Designing an antibody Fv against HsaB

The target is HsaB, the reductase subunit of a flavin-dependent monooxygenase from Actinomycetes: MTATAAIDAARFRAVLGHFCTGVAVVTGHDGTSPVGFACQSFAALSLDPPLVLFCPAKTSGSWPVIERSGSFAVNVLSEEQQELSAVFGARGVDKFATVDWYAGPSGSPVLRGALTWLDCDVETVHEAGDHYVVIGRVRALGAESPDHGSPLLFYRGRYAATRPRTEVERLFSWPRPDDWL

The starting antibody is: VH: QVQLQESGPGLVKPSETLSLTCTVSGGSLSEEDTYWGWIRQPPGKGLEWIGSIFFGAYINYNPSLKSRVTISVDTSKNQFSLKMNSMTAADTAVYYCARDYQLRSKGKGSNSYNAFDYWGQGTLVTVSS VL: QSALTQPPSVSGAPGQRVAISCTGSSANIGLGLTVHWYQQLPRTAPKLLIYGNKFRPSGVPDRFSGSQSGTSASLVITGLQPEDEADYFCQSYLFRTKLYVFGTGTKVTVL

Structure prediction before any mutation:
């Protein structure tokens, strides 16, 4: 009969931080101004139809704009874009003041220098605690990244990067499990 | 420096299909930040957007025309094409192709505005019985 | 069929000022109106004159200016010249429907 203690938020983040993620910037536009925020909750969801998801906080200043427009872009960041990620994670700043971007097919900003991007329609929104789960239908994709690009990673509360493969590692690859995307 | 040129028949019979091609020079249809569009203008009337292609592959259509319009691209020839089925007298118009280019207000990081900055000379298509 | 609405015509003597309005509905425009302006000389293709409400492309004289307030935009020609006699169209992009919309057009006559 141990009373179940509430899970401490700091411990929750520390344990979950062992699951390394990429870093994305989700962007939108309302016809007047661009918006965006840094996001680690991005995931591929479905091949047919092509679906992705991300989880904005209910307190997000950018999500209401994206919800009204019905469209967004996902910008997958490179390892050289750590400062850009920090800008899009900050509050109370003009996030687009120093950012080079162009409009994607929906009008949502595509950030130059990103490894790649997706342009999406908002398909479904679910409430889930203090966040939403947003399902997006992918309408357009950026080019595949050339060999020179490496991802920006987030691991245990810090930005991280991949390392160069050794000669042995380049010669061998592990098979992709059949039930992965 | 970018130039666009429409080509195709000037006369189409009612109920038949219009087929036009736009040849682009001085630029590339595969540029990741540029759209390429078809716009028409009935004689003495206003402009109507038909559809645009992005990144050599992604196409948006005017919903009012979508059921009978197809835009396609041939990136190896740097050309994009318009097909419009079931032509009627109301479709008589000058047909333009145009570049929808990203223009900036000041430096990078400011708003970006997509506007039609280069147009072809236009080709008159008459639908007559 | 809520298009961008313009007056059918305006006129002025050489040297005068003329203004052309472009009005959308809040239902179609949303929170604000961003327009581009095109000049179409007789029997020619349209030419971009103003973008983003007020910015001039290279080569457009500064006697052409634009502004926006609410659901309405305006193109102003000062120092009107005979070569300004043309049709003028506004154009916007509706983000929710992904639709490019042209205004109804205005003929400028130089008296």
């Amino acid at each position: 009969m141990t009373a179940t203690a509430a899970i401490d938020a700091a411990r929750f983040r520390a344990v979950l931080g062992h699951f390394c993620t990429g870093v994305a910037v989700v962007t939108g536009h309302d016809g007047t101004s661009p918006v965006g925020f840094a996001c680690q909750s991005f995931a591929a969801l479905s091949l047919d139809p092509p679906l992705v998801l991300f989880c904005p906080a209910k307190t997000s200043g950018s999500w209401p704009v994206i919800e009204r427009s019905g469209s967004f872009a996902v910008n997958v960041l490179s390892e050289e874009q750590q400062e850009l990620s920090a800008v899009f994670g900050a509050r109370g700043v003009d996030k687009f003041a120093t950012v080079d971007w162009y409009a994607g097919p929906s009008g949502s900003p595509v950030l130059r220098g990103a490894l790649t991007w997706l342009d999406c329609d908002v398909e479904t929104v679910h409430e889930a605690g203090d966040h939403y789960v947003v399902i997006g239908r992918v309408r357009a994709l950026g080019a595949e990244s050339p060999d020179h690009g490496s991802p920006l990673l987030f691991y245990r509360g810090r930005y991280a990067a991949t390392r160069p493969r050794t000669e042995v590692e380049r010669l061998f690859s592990w098979p992709r499990p059949d039930d992965w995307l | 420096q970018v130039q666009l040129q429409e080509s195709g028949p000037g006369l189409v019979k009612p109920s038949e299909t219009l087929s036009l091609t736009c040849t682009v020079s001085g630029g590339s249809l595969s540029e990741e930040d540029t759209y390429w569009g078809w716009i028409r203008q009935p004689p003495g009337k206003g402009l109507e957007w038909i559809g645009s292609i992005f990144f050599g592959a992604y196409i948006n259509y005017n919903p009012s025309l979508k059921s009978r319009v197809t835009i396609s691209v041939d990136t190896s020839k740097n050309q994009f094409s318009l097909k419009m089925n079931s032509m009627t007298a109301a479709d008589t118009a000058v047909y333009y192709c145009a570049r929808d280019y990203q223009l900036r207000s000041k430096g990078k990081g400011s708003n970006s505005y997509n506007a039609f900055d280069y147009w072809g000379q236009g080709t008159l298509v008459t639908v007559s019985s | 069929q809520s298009a961008l609405t313009q007056p059918p015509s305006v006129s002025g003597a050489p040297g005068q000022r003329v203004a052309i309005s472009c009005t959308g509905s809040s239902a179609n425009i949303g929170l604000g109106l961003t327009v581009h302006w095109y000049q179409q000389l007789p029997r020619t293709a349209p030419k971009l004159l103003i973008y983003g409400n007020k910015f001039r492309p290279s080569g457009v004289p500064d006697r052409f200016s634009g502004s926006q307030s609410g659901t309405s935009a305006s193109l102003v020609i000062t120092g009107l010249q005979p070569e300004d006699e043309a049709d003028y169209f506004c154009q916007s992009y509706l983000f929710r429907t992904k639709l490019y919309v042209f205004g109804t057009g205005t003929k400028v006559t130089v008296l």

Numbering runs sequentially along each chain. Binder residues carry the label VH or VL, and unlabelled residues belong to the target.

The site centres on the target strand from Trp101 to Gly104, flanked by Asp100 and Pro105. Around it lie Arg112, Trp117, the stretch from His29 to Thr32, and a strand bearing Ala140 and Leu141. All structures and outcomes here are computed predictions, and none is measured. Each variant is compared with the baseline, the best design so far.

Variant 1. Problem: Determine whether binding rises after changing VH Ser110 to Trp. Solution: No, predicted binding falls sharply. The serine, in CDR-H3, makes a backbone hydrogen bond with Trp101. The variant has no reliable pose, so a poor fit for the bulky indole is only an inference. The baseline stays.

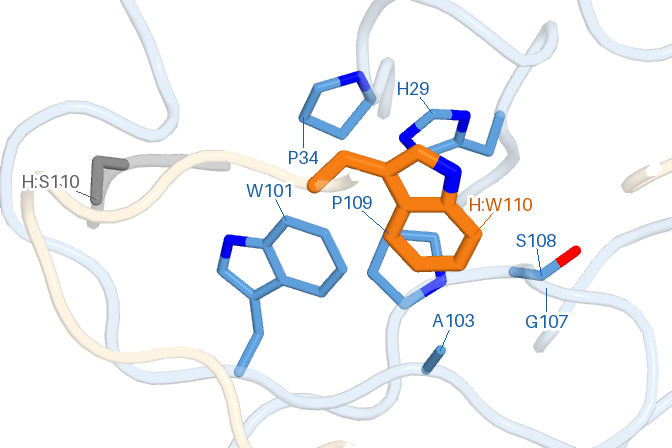
VH Ser110 to Trp, laid onto the earlier pose near His29, Pro34 and Trp101, with the old side chain gray, the new one orange and target residues blue. The close-ups each come from a single predicted structure, whose polar contacts are dashed; some don't hold up in repeat predictions, and the text doesn't count them.

Variant 2. Problem: Does changing VH Phe55 to Ile and VL Gly32 to Asp reduce affinity? Solution: Yes, modelled affinity seems to decrease. In the baseline, VH Phe55 rests against Ala143 and VL Gly32 grazes Thr32. The variant cannot be placed with confidence, and neither change can be blamed alone. Both are dropped.

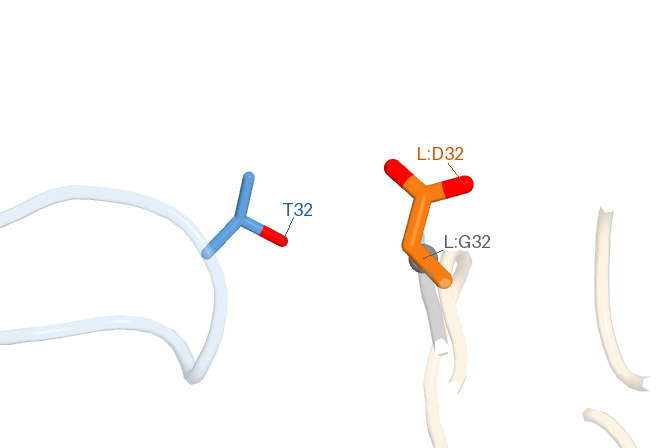
VL Gly32 to Asp, beside Thr32.

Variant 3. Problem: After changing VH Asn60 to Leu, VH Arg104 to Tyr and VL Thr34 to Ala, does binding go down? Solution: Yes, predicted binding goes far down. VH Asn60 only brushes Pro105, but VH Arg104 forms a salt bridge with Asp100 and a hydrogen bond to the Trp101 backbone, and VL Thr34 bonds to the Gly31 backbone. Removing both a charge and a hydroxyl may be costly, though no dependable pose confirms this. The baseline stays.

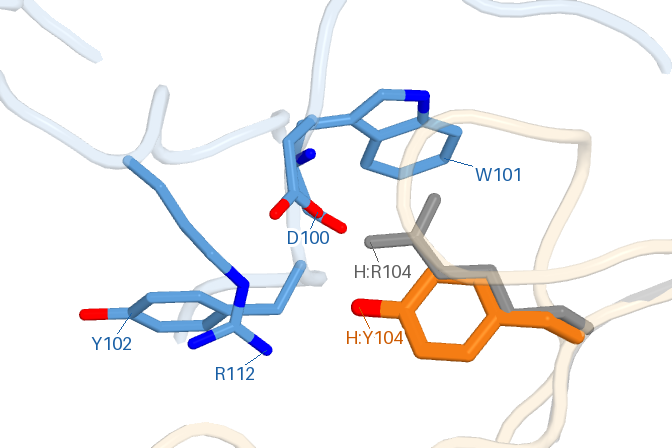
VH Arg104 to Tyr, laid onto the earlier pose near Asp100, Trp101, Tyr102 and Arg112.

Variant 4. Problem: Determine whether binding rises after changing VL Phe95 to Leu. Solution: No, computed binding falls steeply. The CDR-L3 ring lies against His29, Gly31 and Gly107, whereas the leucine variant finds no convincing pose. Glycines leave flat backbone exposed, which probably suits an aromatic face better than a branched side chain. The change is dropped.

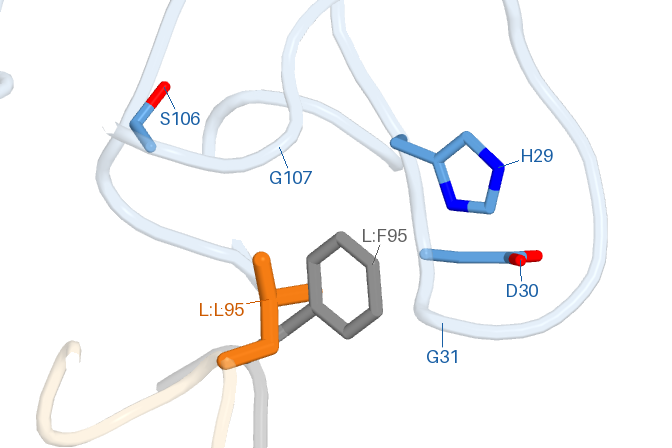
VL Phe95 to Leu, with His29, Gly31 and Gly107.

Variant 5. Problem: Does changing VH Tyr35 to Gln, VH Gly109 to Ser and VH Asn111 to Leu reduce affinity? Solution: Yes, predicted affinity decreases. The original residues hydrogen-bond to the backbone of Gly104, Val99 and Thr32 respectively, and the tyrosine also leans on Pro105. With the new pose uncertain, the cost cannot be assigned to any one change. None is kept.

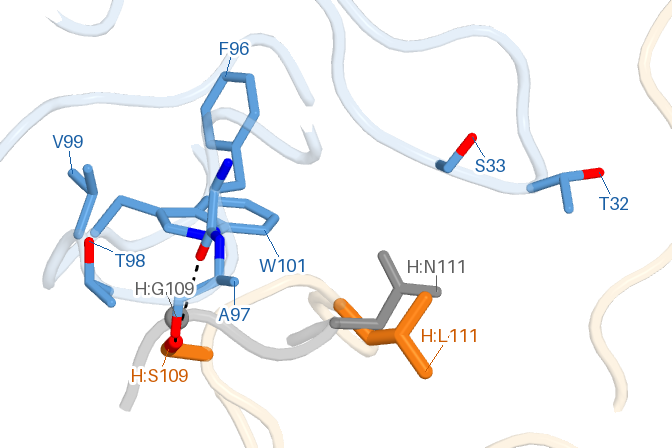
VH Gly109 to Ser and VH Asn111 to Leu, with Thr32, Phe96, Val99 and Trp101.

Variant 6. Problem: After changing VH Tyr35 to Phe and VL Phe95 to Tyr, does binding go down? Solution: No, predicted binding goes up greatly. VH Phe35 gives up the hydrogen bond to Gly104 but stays on Pro105, and VH Phe54 now meets Gly104. VL Tyr95 still covers His29, Gly31 and Gly107. Meanwhile, VH Lys108 leaves Asp100 and VH Gly109 loses its bond to Val99. Closer aromatic packing may explain the gain, but the two changes cannot be separated. Both enter the baseline.

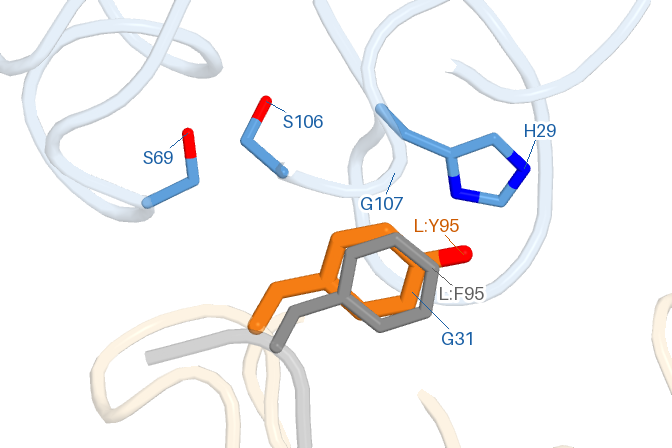
VL Phe95 to Tyr, with His29, Gly31 and Gly107.

Variant 7. Problem: Determine whether binding rises after changing VH Gly109 to Thr. Solution: No, modelled binding falls sharply. The glycine only skims Phe96 and Ala97, and the variant has no trustworthy pose, so contacts explain little. The loop may need a backbone shape or clearance that branched threonine does not allow. Glycine stays.

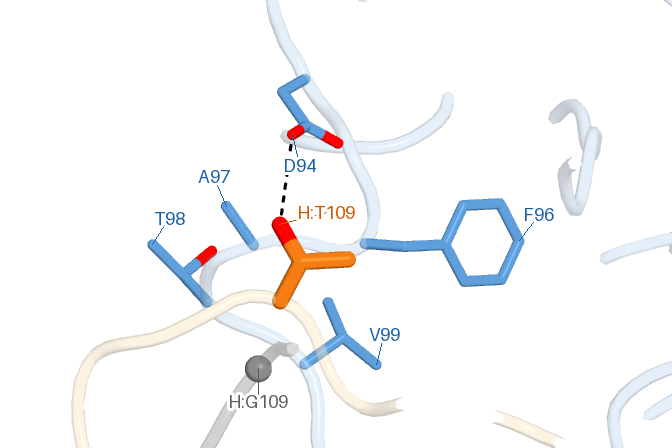
VH Gly109 to Thr, with Phe96, Ala97 and Val99.

Variant 8. Problem: Does changing VH Arg104 to Tyr reduce affinity? Solution: Yes, computed affinity seems to decrease. Arginine pairs with Asp100 but sits near the like charge of Arg112. Tyrosine hydrogen-bonds to Arg112 instead, and VH Phe54 slips off Gly104. The salt bridge appears to be worth more here than relief from repulsion. Arginine stays.

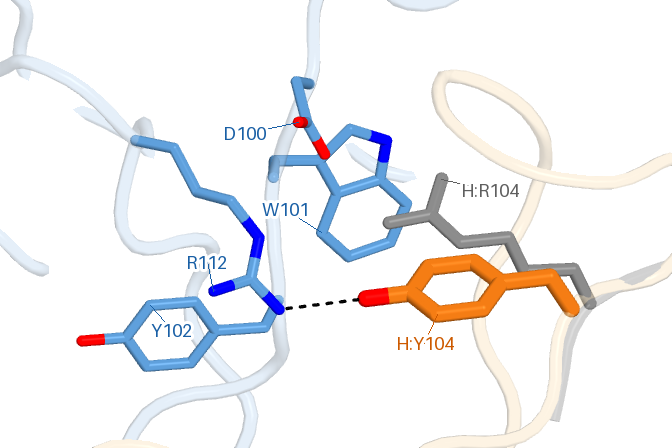
VH Arg104 to Tyr, with Asp100, Trp101, Tyr102 and Arg112.

Variant 9. Problem: After changing VL Gly30 to Asp and VL Thr34 to Ile, does binding go down? Solution: Yes, it is predicted to go down. The aspartate just reaches Arg68, where glycine has no steady contact. Isoleucine cannot make threonine's hydrogen bond to the Gly31 backbone and only grazes that residue. This loss may outweigh a new bond from VH Asn60 to Arg139. Neither change is kept.

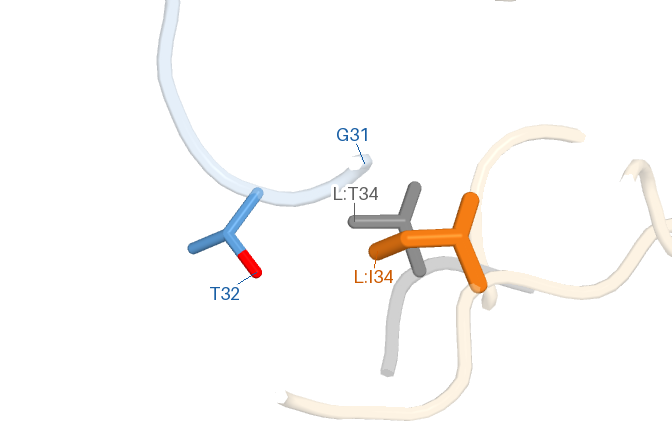
VL Thr34 to Ile, with Gly31 and Thr32.

Variant 10. Problem: Determine whether binding rises after changing VH Ala57 to Glu, VH Gln102 to Asn and VH Ser110 to Lys. Solution: Yes, predicted binding rises. Where serine only brushes Trp101, VH Lys110 lies along Ala97 and Val99, forms a salt bridge with Asp100 and makes a backbone hydrogen bond with Trp101. VH Asn102 stays against Tyr102 but lacks glutamine's bond to Trp101, and VH position 57 has no steady contact either way. Elsewhere, VH Glu32 trades its Arg112 salt bridge for a hydrogen bond to Tyr102, and VH Asn111 releases Thr32. The lysine is a plausible contributor, but it is not tested alone. All three changes enter the baseline.

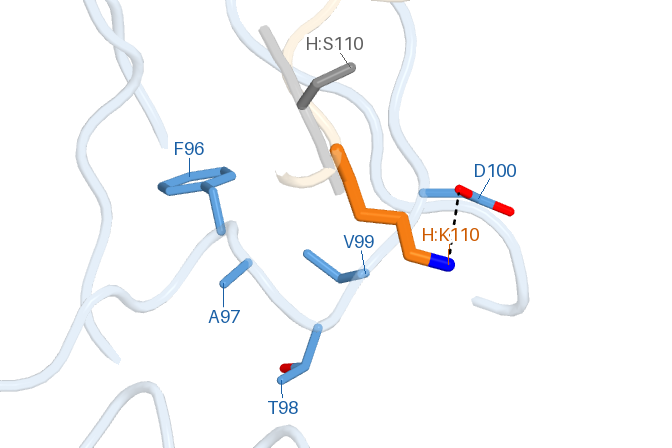
VH Ser110 to Lys, with Ala97, Val99 and Asp100.

Variant 11. Problem: On this baseline, does changing VH Arg104 to Tyr reduce affinity? Solution: No, predicted affinity seems steady. Tyrosine again exchanges the Asp100 salt bridge for a hydrogen bond to Arg112. It keeps arginine's bond to the Trp101 backbone, although VH Lys110 loses its own bond to Trp101. Perhaps having that lysine available to Asp100 makes arginine less necessary. With no gain, the baseline stays.

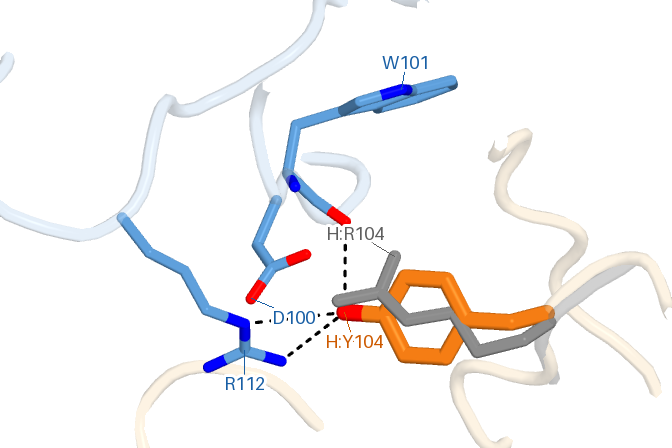
VH Arg104 to Tyr, with Asp100, Trp101 and Arg112.

Variant 12. Problem: After changing VH Asp33 to Val and VL Leu31 to Tyr, does binding go down? Solution: Yes, modelled binding goes down. Valine still touches Tyr102 but loses aspartate's packing and salt bridge with Arg112. VL position 31 shifts from Arg68 and Ser69 to Asp30 and Arg68, and VH Tyr58 gains contact with Pro105. Either the nonpolar valine near a charge or the larger ring could be responsible. Both are dropped.

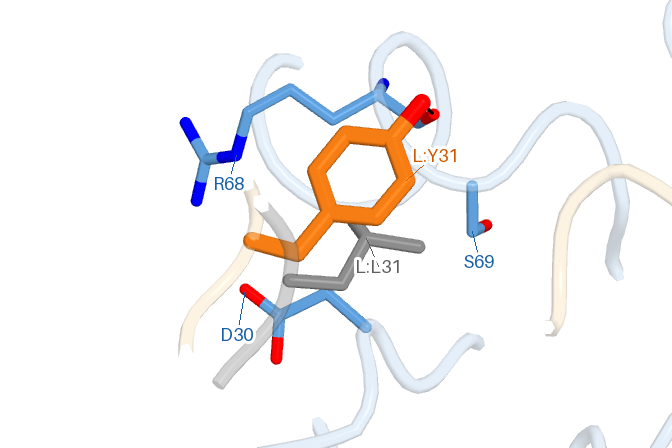
VL Leu31 to Tyr, with Asp30, Arg68 and Ser69.

Variant 13. Problem: Determine whether binding rises after changing VH Phe35 to Tyr and VH Lys110 to Gly. Solution: No, computed binding falls. Tyrosine bonds to the backbone of Ala103 and Gly104, but VH Phe54 loses contact with Tyr102 and Gly104. Glycine makes backbone bonds with Phe96 and Trp101 while giving up lysine's packing and salt bridge. The added hydrogen bonds apparently do not repay these losses. The baseline stays.

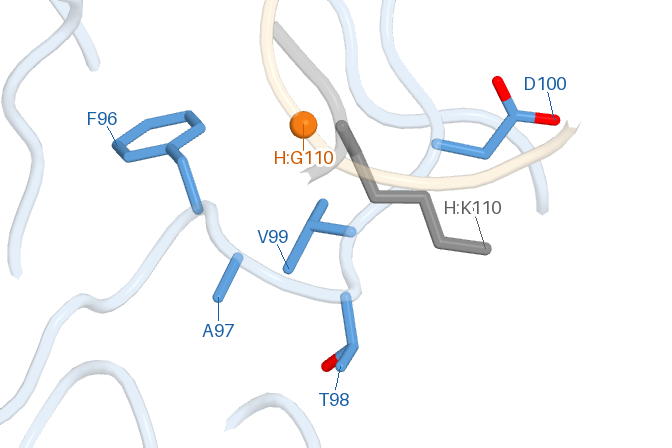
VH Lys110 to Gly, with Phe96, Ala97, Val99 and Asp100.

Variant 14. Problem: Does changing VH Asp33 to Ser and VL Tyr93 to Phe reduce affinity? Solution: No, modelled affinity seems steady. Serine stays against Tyr102 without the Arg112 salt bridge, and phenylalanine stays against Ser106 without the bond to its backbone. VL Tyr95 gains contact with Asp30 but loses a bond to His29, and VH Phe54 leaves Gly104. The lost polar links appear dispensable in this combination. Neither change is kept.

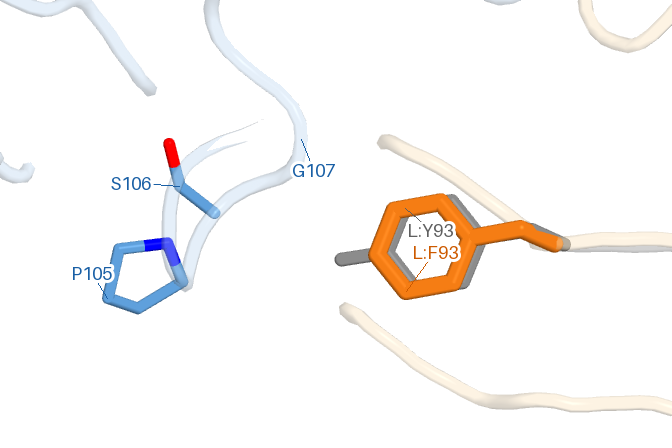
VL Tyr93 to Phe, with Pro105, Ser106 and Gly107.

Variant 15. Problem: After changing VH Phe55 to Gln, does binding go down? Solution: No, predicted binding goes up instead. The CDR-H2 ring rests on Trp117, Gly142 and Ala143, whereas glutamine only skims Tyr102 and Trp117. VL Tyr95 also loses its bond to His29. These contacts do not explain the gain, though a flexible polar side chain may simply suit this spot. The change enters the baseline.

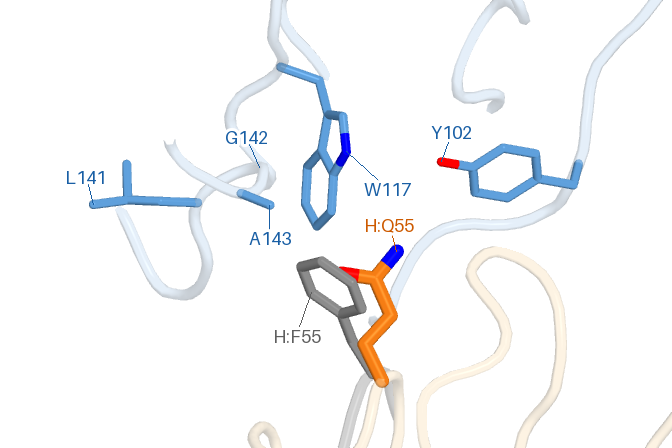
VH Phe55 to Gln, with Tyr102, Trp117, Gly142 and Ala143.

Variant 16. Problem: Determine whether binding rises on this baseline after changing VL Gly30 to Asp and VL Thr34 to Ile. Solution: No, predicted binding stays flat. The aspartate again just reaches Arg68. Isoleucine loses the Gly31 hydrogen bond but now settles against Gly31 and Thr32, and VL Lys98 gains a bond to Ser71. These contacts may supply compensation that variant 9 lacks. The baseline stays.

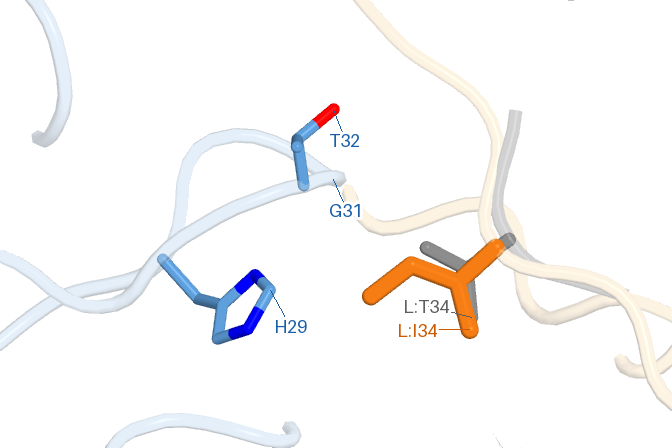
VL Thr34 to Ile, with His29, Gly31 and Thr32.

Variant 17. Problem: Does changing VL Thr34 to Ile alone reduce affinity? Solution: No, computed affinity seems steady. Packing against Gly31 and Thr32 again replaces the hydrogen bond, and VL Lys98 again reaches Ser71. The trade looks even, which suggests that VL Asp30 adds little in variant 16. Threonine stays.

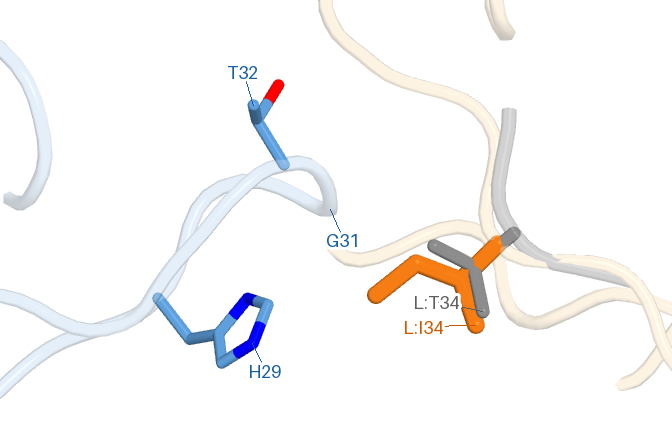
VL Thr34 to Ile, shown near His29, Gly31 and Thr32.

The best design is variant 15, which has a confidently modelled interface and is predicted to bind far better than the start. It carries VH Tyr35 to Phe, VH Phe55 to Gln, VH Ala57 to Glu, VH Gln102 to Asn, VH Ser110 to Lys and VL Phe95 to Tyr.

Its sequence is: VH: QVQLQESGPGLVKPSETLSLTCTVSGGSLSEEDTFWGWIRQPPGKGLEWIGSIFQGEYINYNPSLKSRVTISVDTSKNQFSLKMNSMTAADTAVYYCARDYNLRSKGKGKNSYNAFDYWGQGTLVTVSS VL: QSALTQPPSVSGAPGQRVAISCTGSSANIGLGLTVHWYQQLPRTAPKLLIYGNKFRPSGVPDRFSGSQSGTSASLVITGLQPEDEADYFCQSYLYRTKLYVFGTGTKVTVL

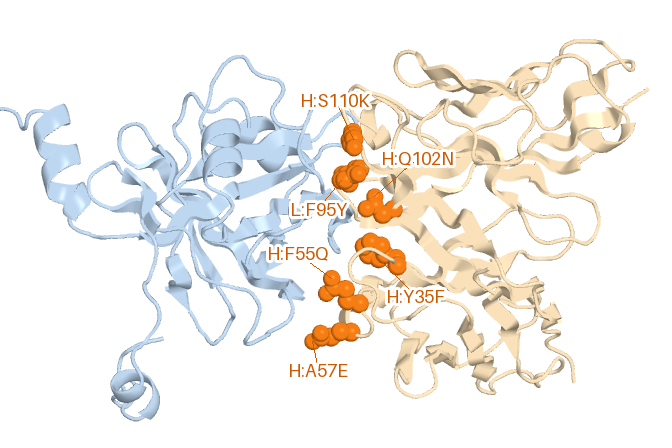
The final complex, with the target pale blue, the binder pale orange and the side chains that differ from the start as orange spheres.

What does this target want from a binder? The predictions favor aromatic rings on its central strand and neighbouring glycines: VH Phe35 on Ala103 and Pro105, and VL Tyr95 across His29 to Gly31 and Gly107. VH Phe54 covers Tyr102, Pro105 and Trp117, and VH Tyr58 covers Ala140 and Leu141, though neither position is varied.

Complementary charges surround these rings. VH Arg104 pairs with Asp100, VH Glu32 and VH Asp33 with Arg112, and VL Lys98 with Asp121. The predictions favor keeping a positive partner for Asp100, while the VH Asp33 bridge seems less essential. They also favor polar glutamine over phenylalanine at VH 55. Lysine at VH 110 is favored only as part of a group of changes, and its contacts are not among those of the final model. VL 34 accepts threonine or isoleucine in the final setting.

The predictions weigh most clearly against tryptophan at VH 110, threonine in place of VH Gly109, and leucine in place of the ring at VL 95.